Interviewer: The target is an ABM domain-containing protein from Sphingomonadales: MAFSFLSRFRIKGECEDEFLALAREMEVLAQQEPGTLHYKFFRLAEPGMFAVHESFVDQQADEAHMAYAHNRPLIARIVDCMDGAYERELLFDLEPHPKG

The starting nanobody is: QVQLVESGGGLVQAGGSLRLSCAASGRTSSLDAMGWFRQAQGKEREFVATIDWRYGKKYYTNSVKGRFTISRDDATNTVYLQMNSLKPEDTAIYYCAAIRENGVISPGSPEHYDYWGQGTQVTVSS

Co-folded model of the target and the binder:
């Protein structure tokens, strides 16, 4: 089962142009990652609010994505552009979840 | 299944420094964030600082920005709070808290923290 999540966050107004450039570069790099299924940023309706949808073949592929040398400085700068905390929501395929 | 143990509290004069430590034990690979709250006598528990595990992003309440620094040691699952330029208003019991994996990172919201320590007293005298 894929490891997928949606993160929502605010970007500091003075950082928005830099963030947009970083986000597009991350999307290009993610296309070259063998374990990354989806990686895309979105603008939300509220000004200054954004989201990223990330989907990996498994959790280890997410760890590899985070560890790539070319990704690390870009991720760090994107996080520095955030105003406040981010919220992350895990996403599951529509098939039934195991229940206890 | 996760225990948090604080240390480093004590008595210090205004303007001084203390370093708090919080060691996590048990199933610690399942934590998404660790941080600090404090409770002064007669007041509600308030957020101080948190660091997340995924990005290392640090969050501070406004009254401690520039004076307190949160940091982590991934190898030992230990979080530190370096408290500089301490004021009598910083006097409180300081609690370590942690968010389990797949939790919501909402630093100022104590209801999102799954594990809590016993607390360590910090007293700042003038």

Designer: All structures and outcomes here are computed, reflecting predicted interface quality with no experiment behind them.

Interviewer: Numbering each chain sequentially, what does D32N/R54E/Y59F do in the binder?

Designer: It is predicted to be strongly deleterious. In the starting design, binder D32 forms a salt bridge with target R88, and Y59 rests on target G84 and A85. Binder R54 pairs with target E54 and D62 and touches F5 and M66. The variant has no reliable placement. Putting glutamate beside two acids is a plausible cause, but its effect is not isolated.

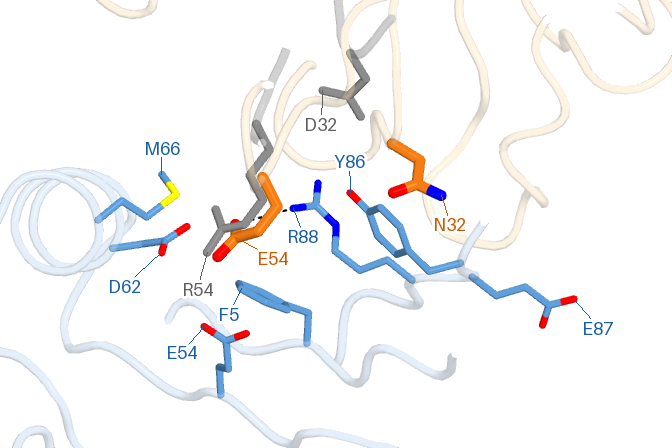
R54E and D32N, with old side chains gray and new ones orange, near blue target residues including E54, D62 and R88. Here and below, any dashes link polar atoms that lie close in one sampled model; only those that persist from model to model count as bonds in the text.

Interviewer: What about D52M?

Designer: That is expected to hurt. Binder D52, in CDR2, lies against target Y86 and hydrogen-bonds to it. Methionine leaves the binding mode uncertain, perhaps because it cannot replace that polar bond.

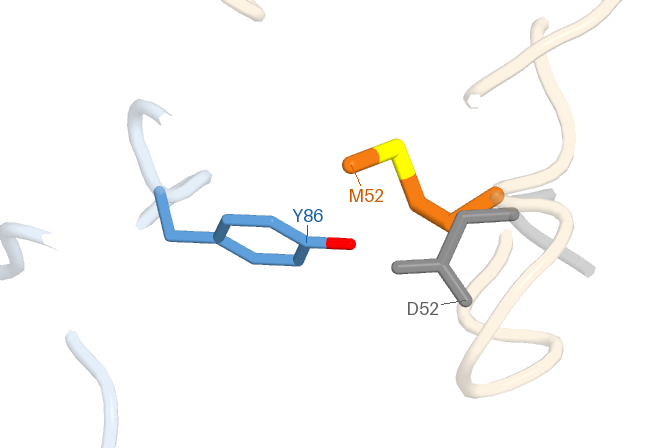
D52M beside target Y86.

Interviewer: And N102F, in CDR3?

Designer: It is predicted to be neutral, so the starting design remains the incumbent. Asparagine touches target L90, while phenylalanine also reaches F3, F5 and R88. The contacts do not explain why the wider packing brings no gain.

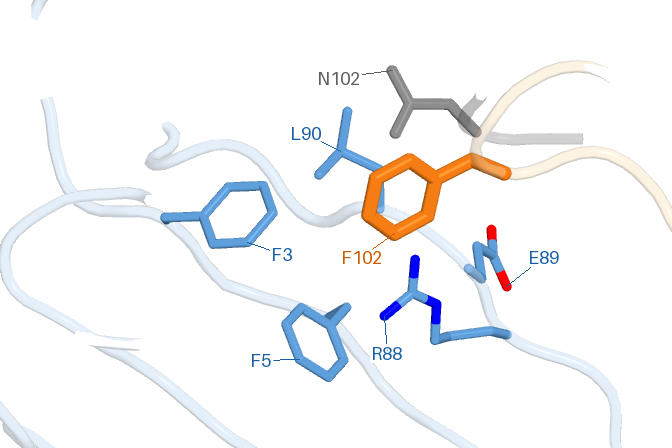
N102F with target F3, F5, R88 and L90.

Interviewer: How does P107Y fare?

Designer: The calculation disfavors it. Binder P107 sits against target A85, and the tyrosine variant cannot be placed with confidence. The ring may be too bulky, or the loop may depend on proline's rigidity.

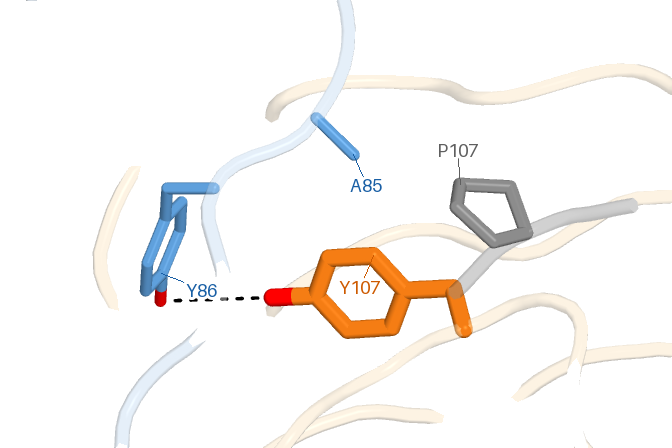
P107Y beside target A85 and Y86.

Interviewer: What happens with D52G/R54Y/I105M?

Designer: It is expected to hurt badly. It removes the binder's hydrogen-bonding aspartate and salt-bridging arginine, and alters I105, which leans on target Y86. No dependable complex emerges, and the blame cannot be divided among the three.

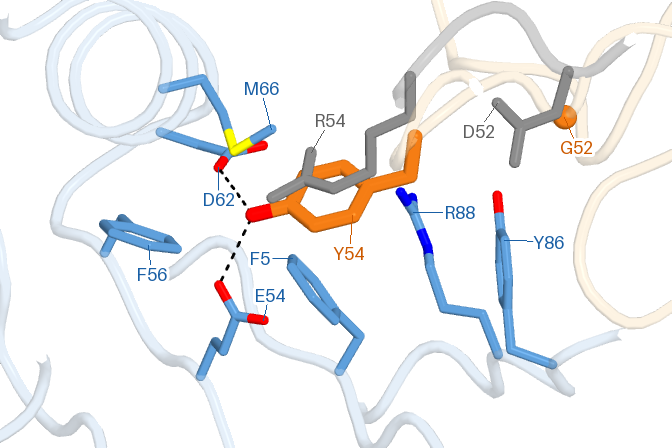
R54Y and D52G near target E54, D62, M66 and Y86.

Interviewer: And K57S/I105V/P107V?

Designer: This design is strongly disfavored. The original residues meet target V79, Y86 and A85, respectively, and the variant has no convincing pose. Shortening the side chains at 57 and 105 may leave too little packing, though the lost proline could also matter.

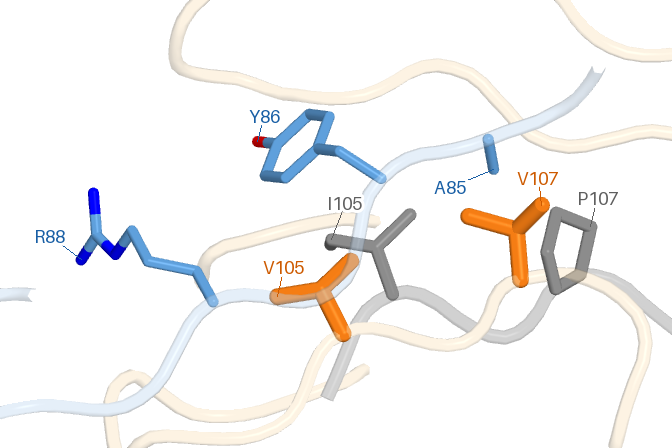
I105V and P107V with target A85, Y86 and R88.

Interviewer: What about N102L/I105D/G108D?

Designer: It is predicted to be deleterious. Binder N102 touches target L90 and I105 touches Y86, while G108 has no steady partner. The new contacts are uncertain. Two added carboxylates may suit this fairly acidic stretch of target poorly, but that is an inference.

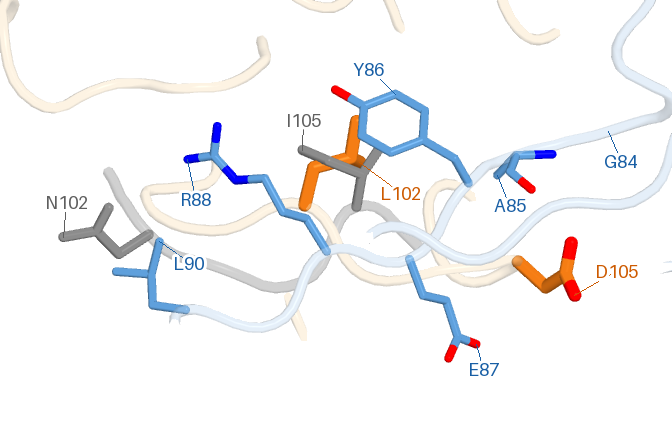
N102L and I105D laid onto the incumbent's pose, near target Y86, E87, R88 and L90.

Interviewer: What does I105Y do alone?

Designer: It is predicted to be beneficial, and the design becomes the incumbent. Tyrosine keeps the contact with target Y86 and adds packing against R88, with a backbone-to-backbone hydrogen bond to that arginine. Binder G103 gains a similar bond to target L90, although N102 loses its contact there. The broad ring may help CDR3 settle along the target's strand.

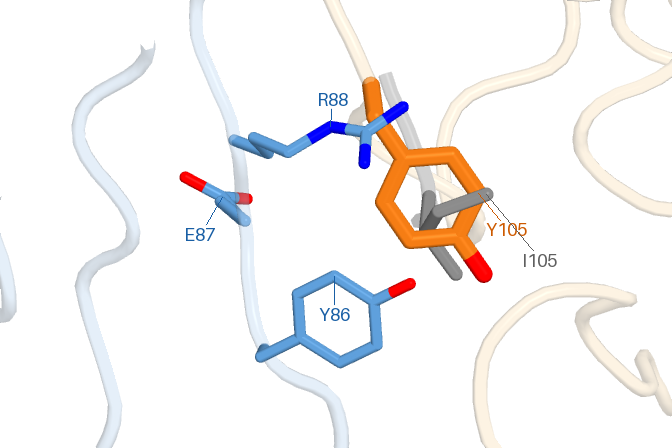
I105Y with target Y86, E87 and R88.

Interviewer: With Y105 in place, what about Y59G?

Designer: The calculation favors it, and it is carried forward. Tyrosine lies on target G84 and A85, whereas glycine only grazes A85. Binder K57 gains a hydrogen bond to the backbone of target V79 and contact with Y86. Binder Y105 reaches target E87, while P107 leaves A85. Removing the ring may let its neighbours seat better.

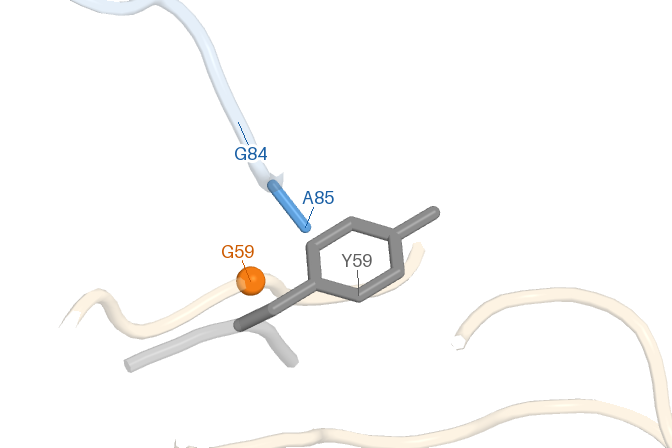
Y59G beside target G84 and A85.

Interviewer: How does W53F/N102G/V104D compare?

Designer: It is expected to help, and all three substitutions join the incumbent. Valine at 104 only brushes target R88 and E89, while aspartate lies against E89 and hydrogen-bonds to the backbone of L90. Binder G102 scarcely meets L90, and position 53 has no steady contact before or after. Binder G103 loses its bond to target L90, R54 its contact with F5, and Y105 its contact with E87. The aspartate's bond may outweigh these losses, but no single substitution can take the credit.

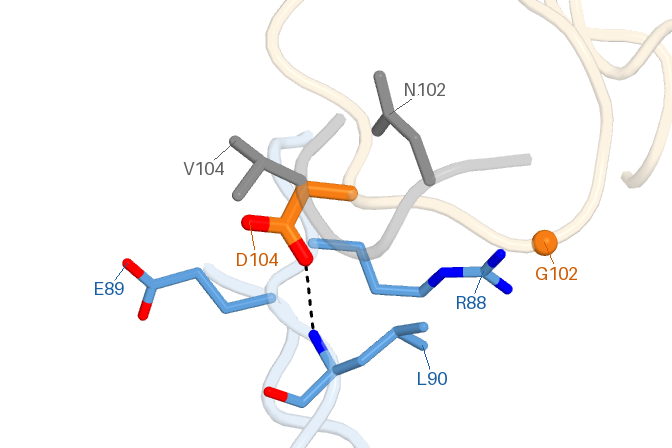
V104D and N102G with target R88, E89 and L90.

Interviewer: What does Y105E do to that design?

Designer: It is predicted to be strongly deleterious. Glutamate keeps the backbone bond to target R88 and adds packing and a salt bridge there, while binder P107 regains target A85. However, position 105 no longer touches target Y86. That packing appears to be worth more than the charge pair.

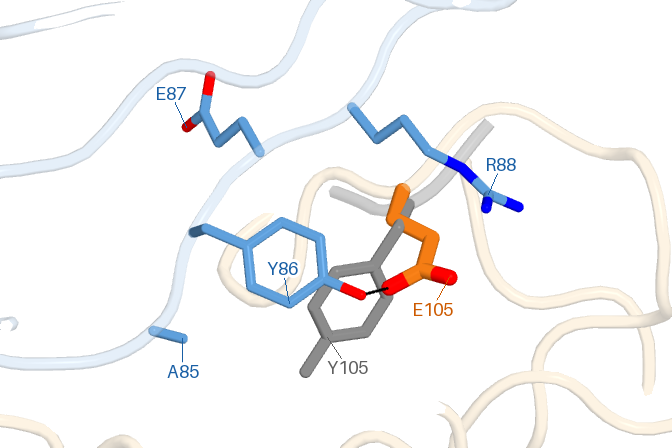
Y105E near target A85, Y86 and R88.

Interviewer: And Y105I, restoring the starting residue?

Designer: That is expected to hurt, though less than glutamate. Isoleucine touches target Y86 and R88 and keeps the backbone bond, and binder G103 gains a hydrogen bond to R88. These contacts do not explain the decline, although a flat ring may simply fit better than a branched chain.

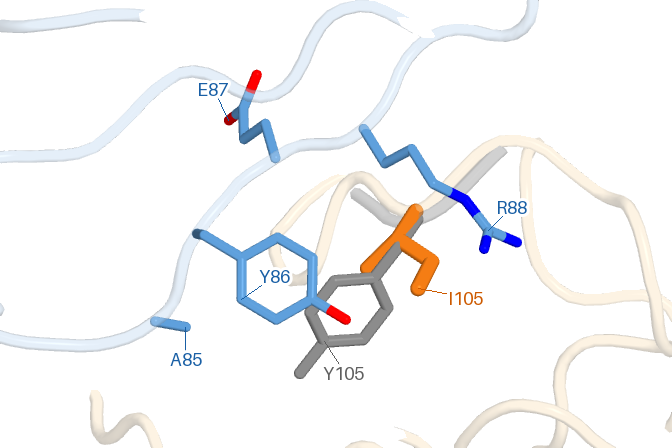
Y105I near target Y86, E87 and R88.

Interviewer: What about Y55Q, in CDR2?

Designer: The calculation strongly disfavors it. Binder Y55 nestles against target M66, I75, V79 and Y86, a largely hydrophobic patch. Glutamine yields no trustworthy pose, probably because a smaller, polar side chain covers that surface poorly.

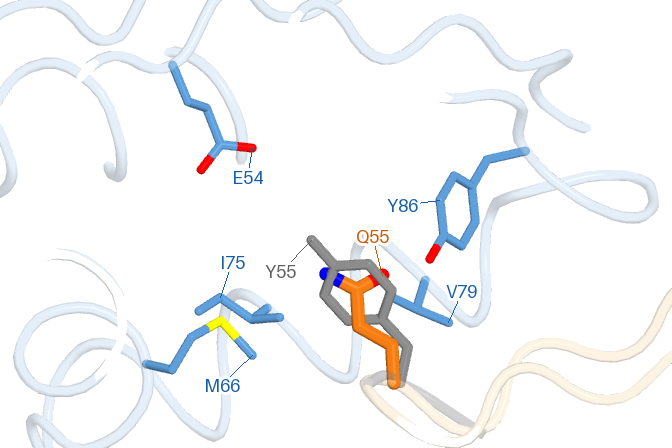
Y55Q laid onto the incumbent's pose, with target M66, I75, V79 and Y86.

Interviewer: How does K57N/Y105F/S106F fare?

Designer: It is expected to hurt considerably. In the incumbent, binder K57 hydrogen-bonds to the backbones of target V79 and M82 and lies against both, as well as G84 and Y86. Asparagine has less reach, F105 lacks tyrosine's hydroxyl, and F106 adds bulk where serine just skims target E87. With no reliable complex and three simultaneous substitutions, the cause stays open.

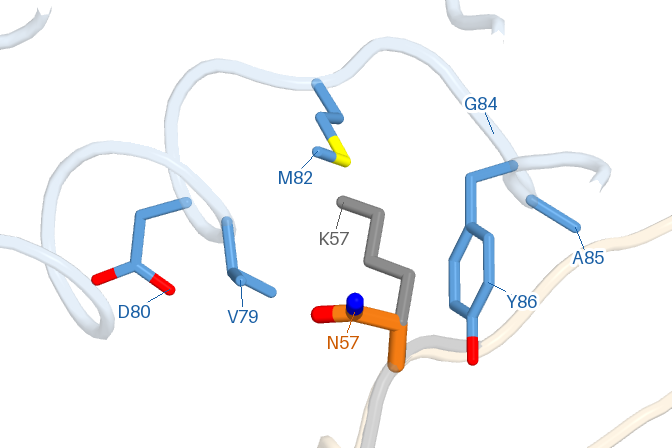
K57N laid onto the incumbent's pose, near target V79, M82, G84 and Y86.

Interviewer: And K57R alone?

Designer: It is predicted to be strongly deleterious. The positive charge remains, yet the binder cannot be confidently positioned. Lysine's slender chain and compact tip may fit the target backbone at V79 and M82 in a way that arginine's broad guanidinium cannot.

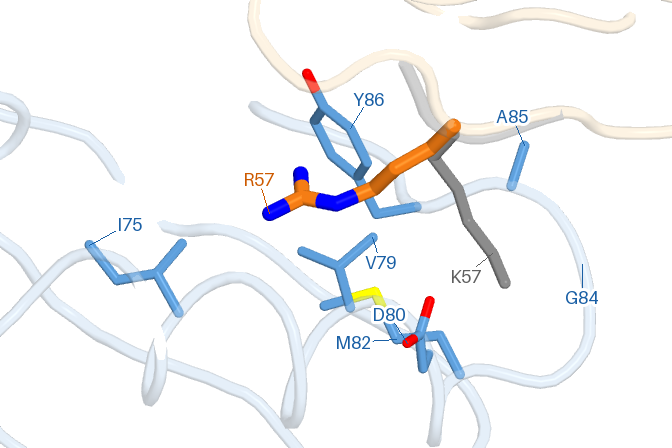
K57R laid onto the incumbent's pose, near target V79, D80, M82 and Y86.

Interviewer: What does K58W do?

Designer: It is heavily disfavored by the calculation. Binder K58 makes only glancing contact with target G84 and A85, so direct contacts do not explain why the variant lacks a credible pose. Tryptophan might disturb the neighbouring CDR2 residues.

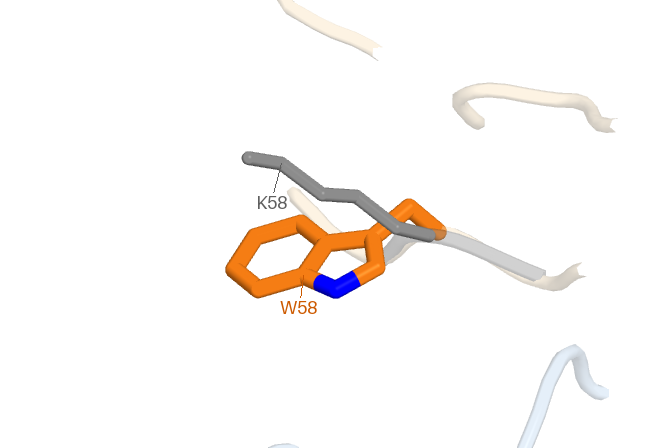
K58W laid onto the incumbent's pose, with no target residue close enough to draw.

Interviewer: Which design comes out best overall?

Designer: The one carrying W53F/Y59G/N102G/V104D/I105Y. It is strongly favored over the start, and its interface is predicted with confidence: QVQLVESGGGLVQAGGSLRLSCAASGRTSSLDAMGWFRQAQGKEREFVATIDFRYGKKGYTNSVKGRFTISRDDATNTVYLQMNSLKPEDTAIYYCAAIREGGDYSPGSPEHYDYWGQGTQVTVSS

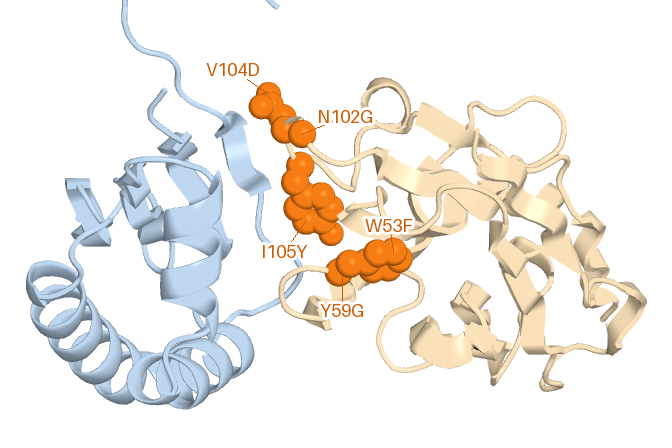
The final complex, with the target pale blue, the binder pale orange and the side chains that differ from the start as orange spheres.

Interviewer: What does this target want from a binder?

Designer: The predictions favor surrounding target Y86 with binder residues 52, 55, 57 and 105. In CDR2, that means aspartate at 52 for its hydrogen bond, tyrosine at 55 on the hydrophobic patch, and lysine at 57 reaching the backbone of target V79 and M82. Glycine is preferred to tyrosine at 59. Binder R54 keeps a salt bridge with target D62, though its importance is inferred only from combined substitutions.

In CDR3, they favor hydrogen bonds to the target's strand backbone. Binder Y105 bonds to R88 while its ring rests on Y86, and binder D104, favored as part of a trio, bonds to L90.

They argue against trading the rings at 55 or 105 for polar or charged side chains, even to gain a salt bridge. They also disfavor methionine at 52, arginine at 57, tryptophan at 58 and, at least in the starting design, tyrosine at 107.